Client: The target is the XisI protein from the Terrabacteria group: MDRLAKYRQIVRTFLMEYSKTKPINDDIEIQVLFDTEHDHYQIVDLGWDGHNRIYSCPIHLDIRDGKVWIQRNQTDELIAQELVLMGVAREDIVLGLQPPYARQFTSYGVA

The starting binder is a nanobody: DVQLQASGGGSVQAGGSLRLSCVASQNIRSLYVMGWYRQVPGSQRERVALIFPDWTDYAGSVEGRFTISRDNAKNSIYLQMNNLKPEDSAVYYCRAVKKREYWGQGTQVTVSS

Computed backbone of the complex, before any changes:
């Protein structure tokens, strides 16, 4: 399996396993949305908390230029570390949720 | 915490076969990935084979000769090693990942020419 295909599988596996977490509230659904044509992968929480409509995206990952971009993480998951443990090279992870100048001070890749 | 117990190593002549086993202390369905790594003295551990919930990955040097498998009922993974070569001699470690990594104690594989 080539490197890009492997990263796609790792990202999908991570998000599918995350989605198996039971919601605290039975009225909230965890959706996994994969755009495999453009390499956009996200989790969406959808439902109700009482009378309040819930719609949020706690995780958004992209694959871009052969690298895995962490665009959003509003969870307690250490996504970059978990991706490394699953087989993504550190230099192939971009912390897209940080401004570009800050990425050079991490152990991860730069765009 | 996940505890891993590796077994099944031993000595075999080149061309022979061995089957390694790794038993986990937790339900392996909850693990993100399990796999086998190997190490010879003086070298870094290298990936041999990985098993994810619905796919597998092999190092090029073992593809076609080694097969990783899983038995969820026994909380175990296996490595079937066929057509063994002296270059396959190493300590083989099983590994599991769930938010962090866990390692077994290793099992020695020795292949004589």
């Amino acid at each position: 399996m080539d490197r890009l295909a492997k990263y796609r599988q790792i990202v999908r596996t991570f998000l599918m396993e995350y989605s198996k977490t039971k919601p605290i509230n039975d009225d909230i659904e965890i959706q996994v949305l994969f755009d495999t044509e453009h390499d956009h992968y996200q989790i969406v929480d959808l439902g109700w908390d009482g009378h309040n409509r819930i719609y949020s995206c706690p995780i958004h990952l992209d694959i871009r230029d052969g690298k895995v971009w962490i665009q959003r993480n509003q969870t307690d998951e250490l996504i970059a570390q978990e991706l490394v443990l699953m087989g993504v090279a550190r230099e192939d992870i971009v912390l897209g949720l940080q401004p570009p100048y800050a990425r050079q001070f991490t152990s991860y890749g730069v765009a | 915490d996940v505890q891993l117990q590796a077994s099944g190593g031993g000595s075999v002549q080149a061309g022979g076969s061995l089957r390694l086993s790794c038993v986990a202390s937790q339900n392996i369905r909850s693990l993100y990935v399990m796999g086998w790594y190997r190490q010879v003295p003086g070298s870094q551990r290298e990936r041999v084979a990985l098993i994810f919930p619905d796919w597998t990955d092999y190092a090029g040097s073992v593809e076609g000769r080694f097969t990783i498998s899983r038995d969820n009922a026994k909380n175990s993974i296996y490595l079937q090693m066929n057509n063994l070569k002296p270059e396959d001699s190493a300590v083989y470690y099983c590994r599991a990942v769930k938010k962090r990594e866990y390692w077994g104690q290793g099992t020695q594989v020795t292949v004589s020419s």

Consultant: All structures and effects here come from comparing computed models of the interface, not from measurements.

Client: Numbering sequentially along each chain, what happens with binder edits D to V at position 57 and V to M at position 97?

Consultant: The predicted effect is negative. D57 in CDR2 forms a salt bridge with target K6, and V97 in CDR3 rests against target L85. Valine removes the charge and methionine adds length, but the variant cannot be placed reliably, and neither edit can be blamed alone.

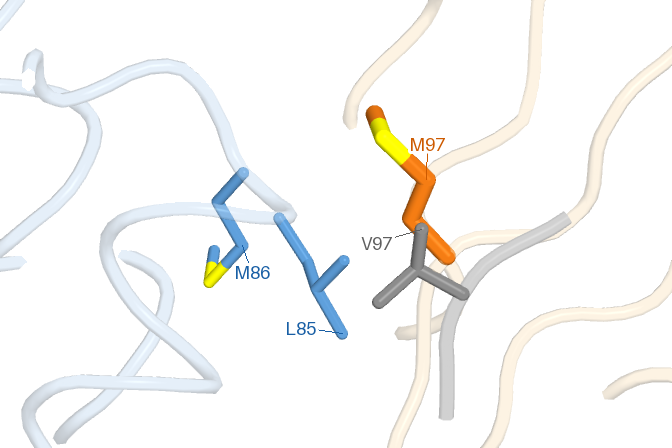
V to M at position 97, overlaid on the earlier pose, with the old side chain gray, the new one orange and target L85 and M86 blue. In every panel, a dashed line is a polar contact in that particular model; only those that persist from model to model count as bonds in the text.

Client: What about F to L at position 52?

Consultant: That is expected to hurt. The CDR2 ring lies against target I10, T13 and M86. Leucine's contacts are uncertain, but it may be too small to cover that patch.

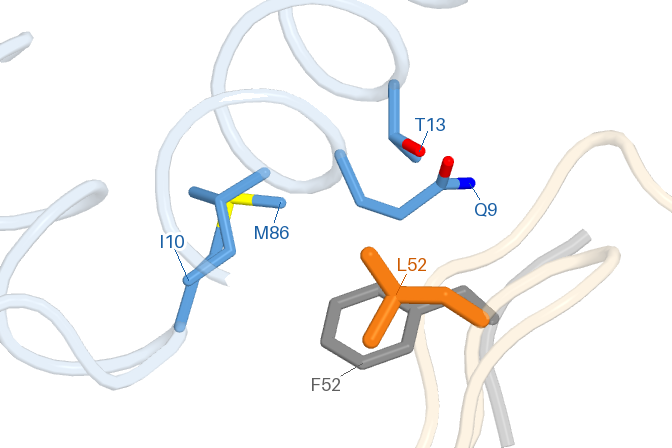
F to L at position 52, with target I10, T13 and M86.

Client: And E to Y at position 101, in CDR3?

Consultant: It is predicted to destabilize the complex. E101 touches target L85. A ring might seem a good partner for leucine, but no dependable arrangement emerges, so the contacts leave this unexplained.

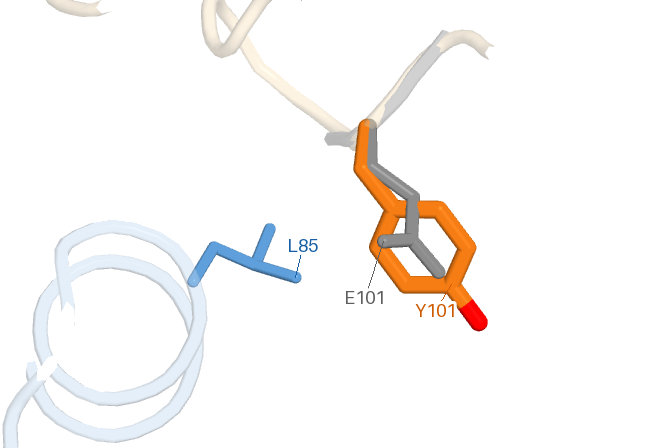
E to Y at position 101, overlaid on the earlier pose beside target L85.

Client: How does E to D at position 101 fare?

Consultant: Its predicted effect is negative too. Aspartate keeps the charge but is one carbon shorter. It may fail to reach target L85, though its placement is unresolved.

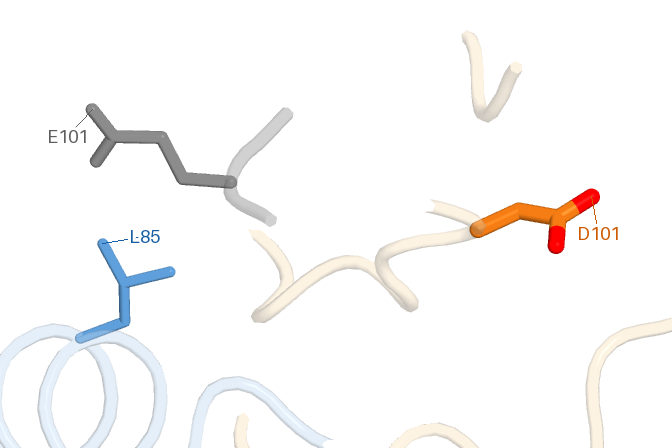
E to D at position 101, overlaid on the earlier pose beside target L85.

Client: What does D to Q at position 57 do?

Consultant: It is expected to hurt. The new geometry is uncertain, but neutral glutamine cannot replace aspartate's salt bridge to target K6, which suggests the charge matters.

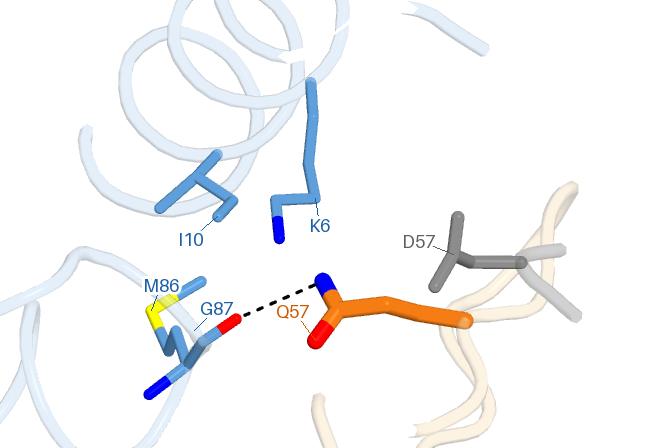
D to Q at position 57, with target K6 and I10.

Client: And F to K at position 52?

Consultant: This variant is predicted to destabilize the complex, and has no trustworthy pose. The ring's partners include hydrophobic I10 and M86 on the target, probably poor surroundings for a charged lysine.

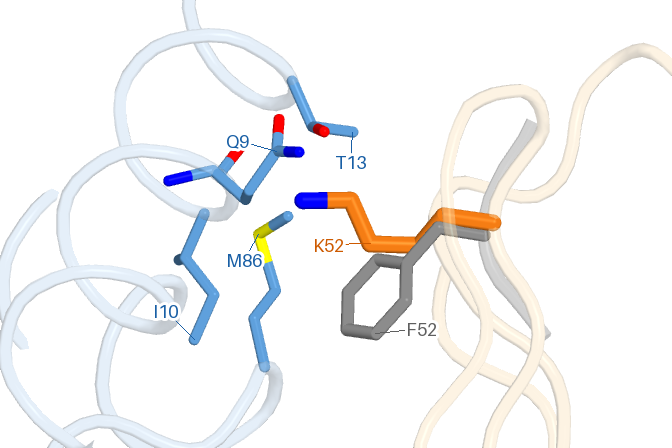
F to K at position 52, overlaid on the earlier pose near target I10, T13 and M86.

Client: Next door in CDR2, what about P to R at position 53?

Consultant: The predicted effect is negative. Proline sits against target T13 and E17. Arginine could in principle pair with E17, but no reliable model supports that; the site may need proline's compact rigidity.

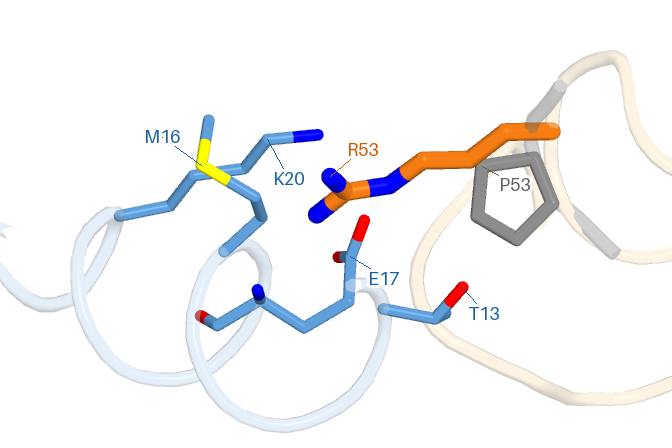
P to R at position 53, overlaid on the earlier pose near target T13 and E17.

Client: In CDR1, how about V to W at position 33?

Consultant: That edit is expected to hurt. Valine only grazes target M86. Tryptophan's contacts are unclear, and there may be no room for so large a group.

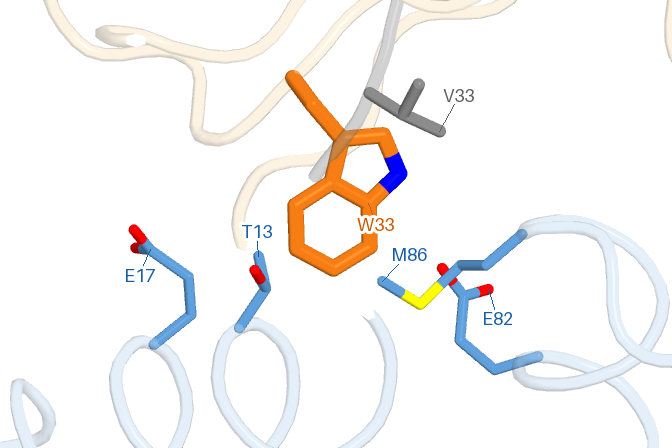
V to W at position 33, with target E17, E82 and M86.

Client: What comes of W to F at position 55?

Consultant: It is predicted to destabilize the complex. This CDR2 tryptophan spans target M1, K6, Q9 and I10 and hydrogen-bonds to T13. Phenylalanine is not placed with confidence, but its smaller ring and lack of a hydrogen-bond donor could explain the loss.

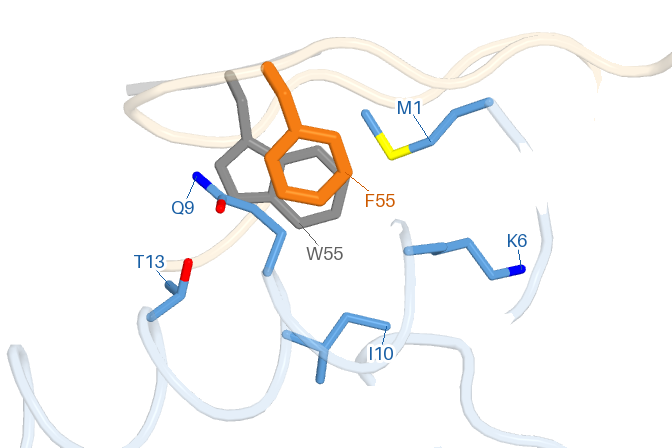
W to F at position 55, with target M1, K6, Q9, I10 and T13.

Client: And F to Y at position 52?

Consultant: The predicted effect is strongly positive. Tyrosine keeps the ring against target I10 and T13 and adds a hydrogen bond to the backbone of M86, which phenylalanine only leans on. The hydroxyl probably anchors a ring that already fits. This variant replaces the starting nanobody as the working design.

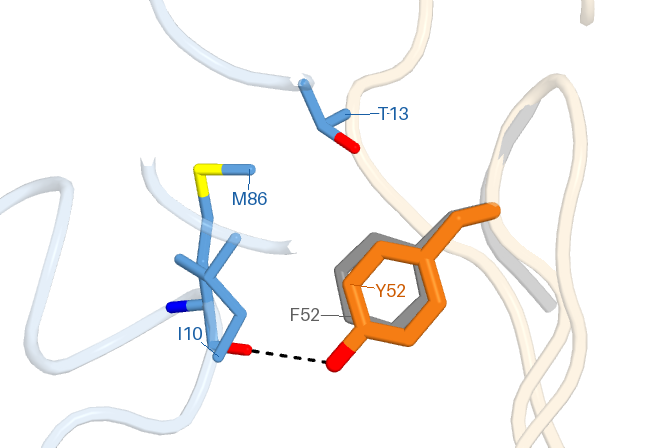
F to Y at position 52, with target I10, T13 and M86.

Client: What about W to Y at position 55?

Consultant: It is expected to hurt badly, and the binder's placement becomes uncertain. Tyrosine can donate a hydrogen bond, but like phenylalanine it probably cannot match tryptophan's broad coverage while also bonding to target T13.

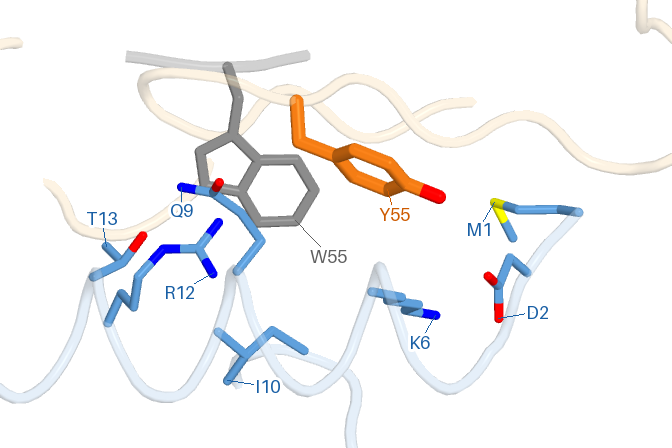
W to Y at position 55, with target M1, K6, Q9, I10 and T13.

Client: How does V to F at position 97 turn out?

Consultant: A large negative effect is predicted. Valine makes a compact hydrophobic contact with target L85. A ring may crowd that spot, though there is no reliable pose to confirm it.

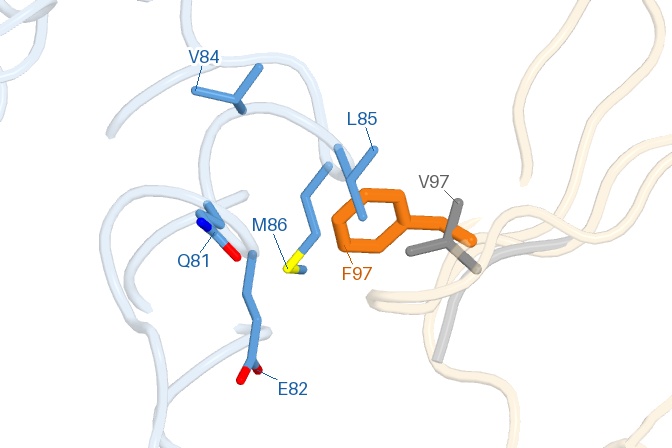
V to F at position 97, overlaid on the earlier pose near target E82, L85 and M86.

Client: And D to Y at position 57?

Consultant: That is predicted to destabilize the complex greatly. Tyrosine's contacts are unresolved, but like valine and glutamine it gives up the charge that pairs with target K6, a plausible common cause.

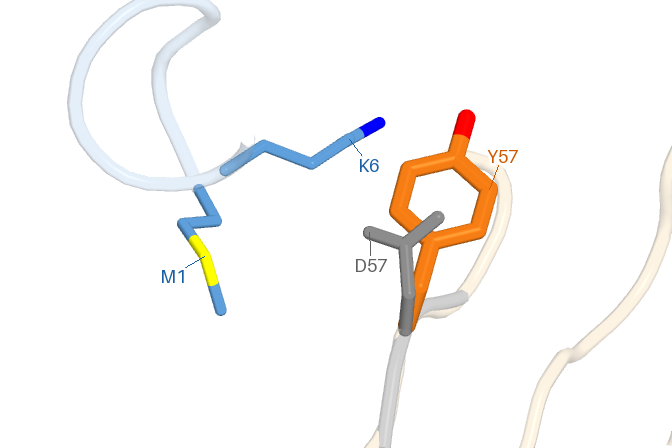
D to Y at position 57, overlaid on the earlier pose near target M1 and K6.

Client: What does P to E at position 53 do?

Consultant: It is expected to hurt considerably, leaving no credible arrangement. As with arginine, proline's fit against target T13 and E17 is probably lost, and repulsion from E17 may add to the cost.

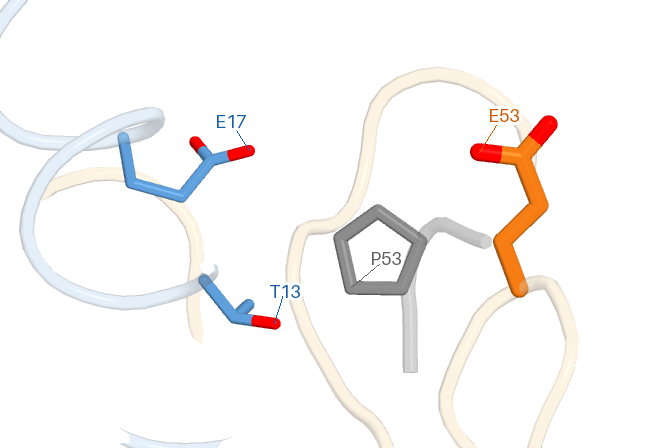
P to E at position 53, with target T13 and E17.

Client: In CDR1, what about Y to K at position 32?

Consultant: This edit is predicted to stabilize the complex. In the working design, tyrosine contacts target E17, E82 and M86, with a hydrogen bond to E82. Lysine lies along target F14 and M86 and forms a salt bridge with E82. Its hydrocarbon stem seems to preserve packing while its charged tip suits the acid. K32 joins Y52 in the working design.

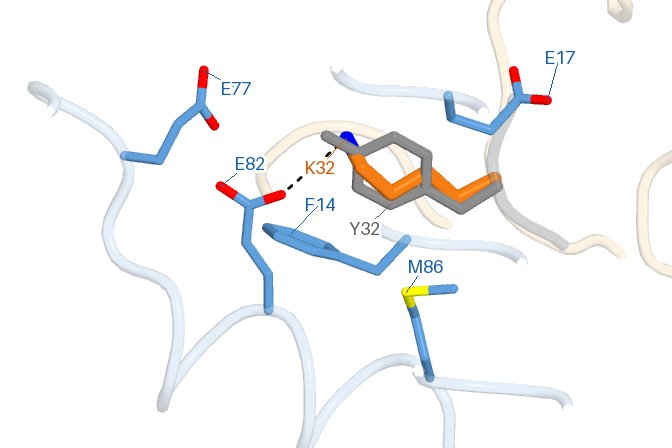
Y to K at position 32, with target F14, E17, E82 and M86.

Client: What if R to P at position 29 comes with K to W at position 32?

Consultant: Together their predicted effect is strongly negative. R29 in CDR1 only brushes target E17, and proline makes no consistent contact. Tryptophan touches target F14, E82 and M86 but loses the salt bridge. That loss may matter, or proline may distort the loop; the pair does not separate these causes.

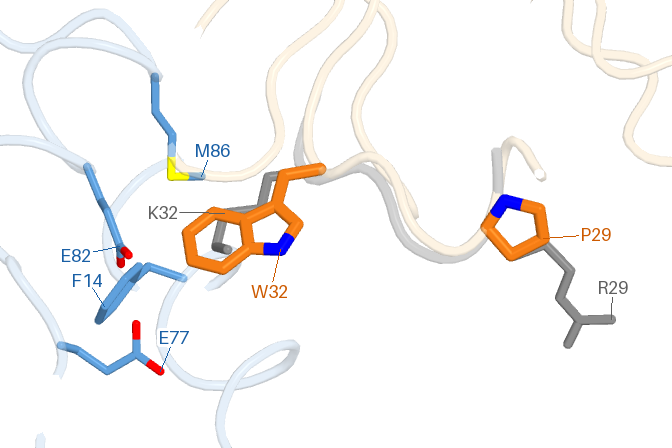
R to P at position 29 and K to W at position 32, with target F14, E82 and M86.

Client: And L to F at position 31 with K to R at position 99?

Consultant: The pair is expected to help. In CDR3, K99 has a salt bridge to target E77, whereas arginine bridges both D76 and E77 and rests against E77 and E82, despite approaching the target's positive K22. Its broad charged group plausibly suits adjacent acids. Position 31 in CDR1 has no lasting target contact before or after, but could act through loop shape, so neither edit gets sole credit. Both enter the working design.

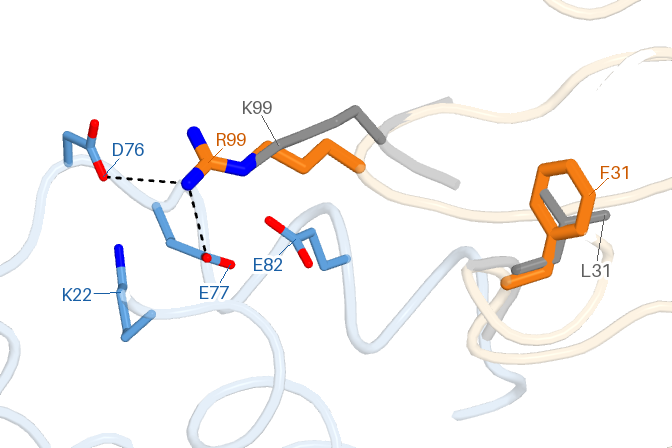
L to F at position 31 and K to R at position 99, with target K22, D76, E77 and E82.

Client: What happens with E to G at position 101?

Consultant: It is predicted to destabilize the complex severely. Glycine loses the contact with target L85, and the binder shifts. Binder Y37 now meets L85 and hydrogen-bonds to its backbone, and binder K32 reaches target T13. However, K32 loses target F14 and the E82 salt bridge, and binder V33 leaves target M86. E101 may therefore help hold the whole binder in position.

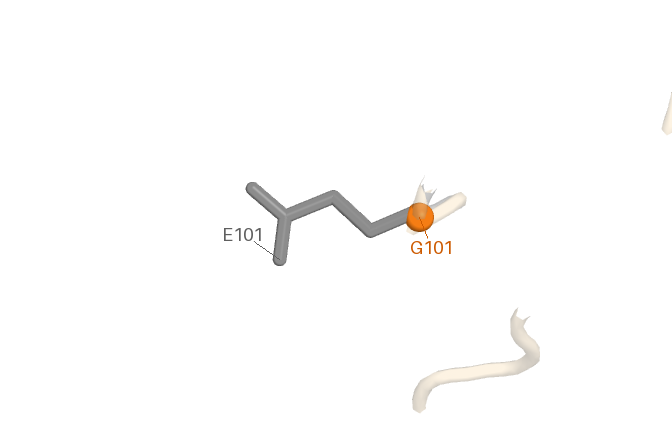
E to G at position 101, with the old binder overlaid on the new pose.

Client: And P to N at position 53?

Consultant: The predicted effect is sharply negative, with no dependable contacts to replace proline's on target T13 and E17. Positive, negative and neutral replacements all fare worse, which points to proline's shape or backbone restraint.

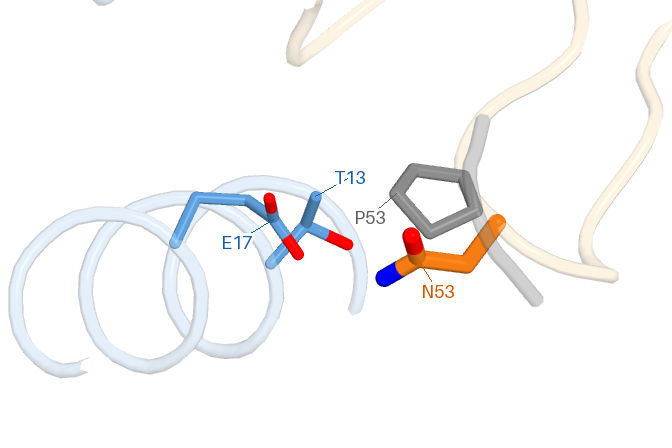
P to N at position 53, overlaid on the earlier pose near target T13 and E17.

Client: Which design comes out best overall?

Consultant: The working design carrying L to F at position 31, Y to K at position 32, F to Y at position 52 and K to R at position 99. Together these edits are predicted to stabilize the complex greatly relative to the start, and the interface is modelled with confidence.

Its sequence is: DVQLQASGGGSVQAGGSLRLSCVASQNIRSFKVMGWYRQVPGSQRERVALIYPDWTDYAGSVEGRFTISRDNAKNSIYLQMNNLKPEDSAVYYCRAVKRREYWGQGTQVTVSS

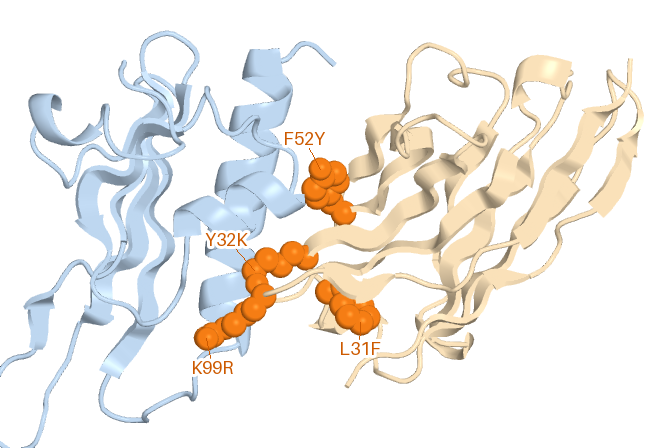
The whole final complex, with the target pale blue, the binder pale orange and side chains that differ from the start as orange spheres.

Client: So what does this target want from a binder?

Consultant: The predictions favor a CDR2 fitted closely to the target's helices. That means a ring with a hydroxyl at binder position 52 to cover I10 and T13 and bond to the M86 backbone, proline at 53 against T13 and E17, tryptophan at 55 for broad packing and a hydrogen bond to T13, and aspartate at 57 opposite K6.

They also favor positive side chains facing the target's acids: lysine at binder position 32 for E82, and arginine at 99 for D76 and E77, though arginine is seen only alongside binder F31. Around target L85, the favored design keeps compact V97, full-length E101 and R95, which hydrogen-bonds to the L85 backbone but is never varied.

The predictions argue against extra bulk at binder positions 33 and 97, nonaromatic residues at 52, smaller rings at 55, losing the charge at 57, and replacing P53 or E101.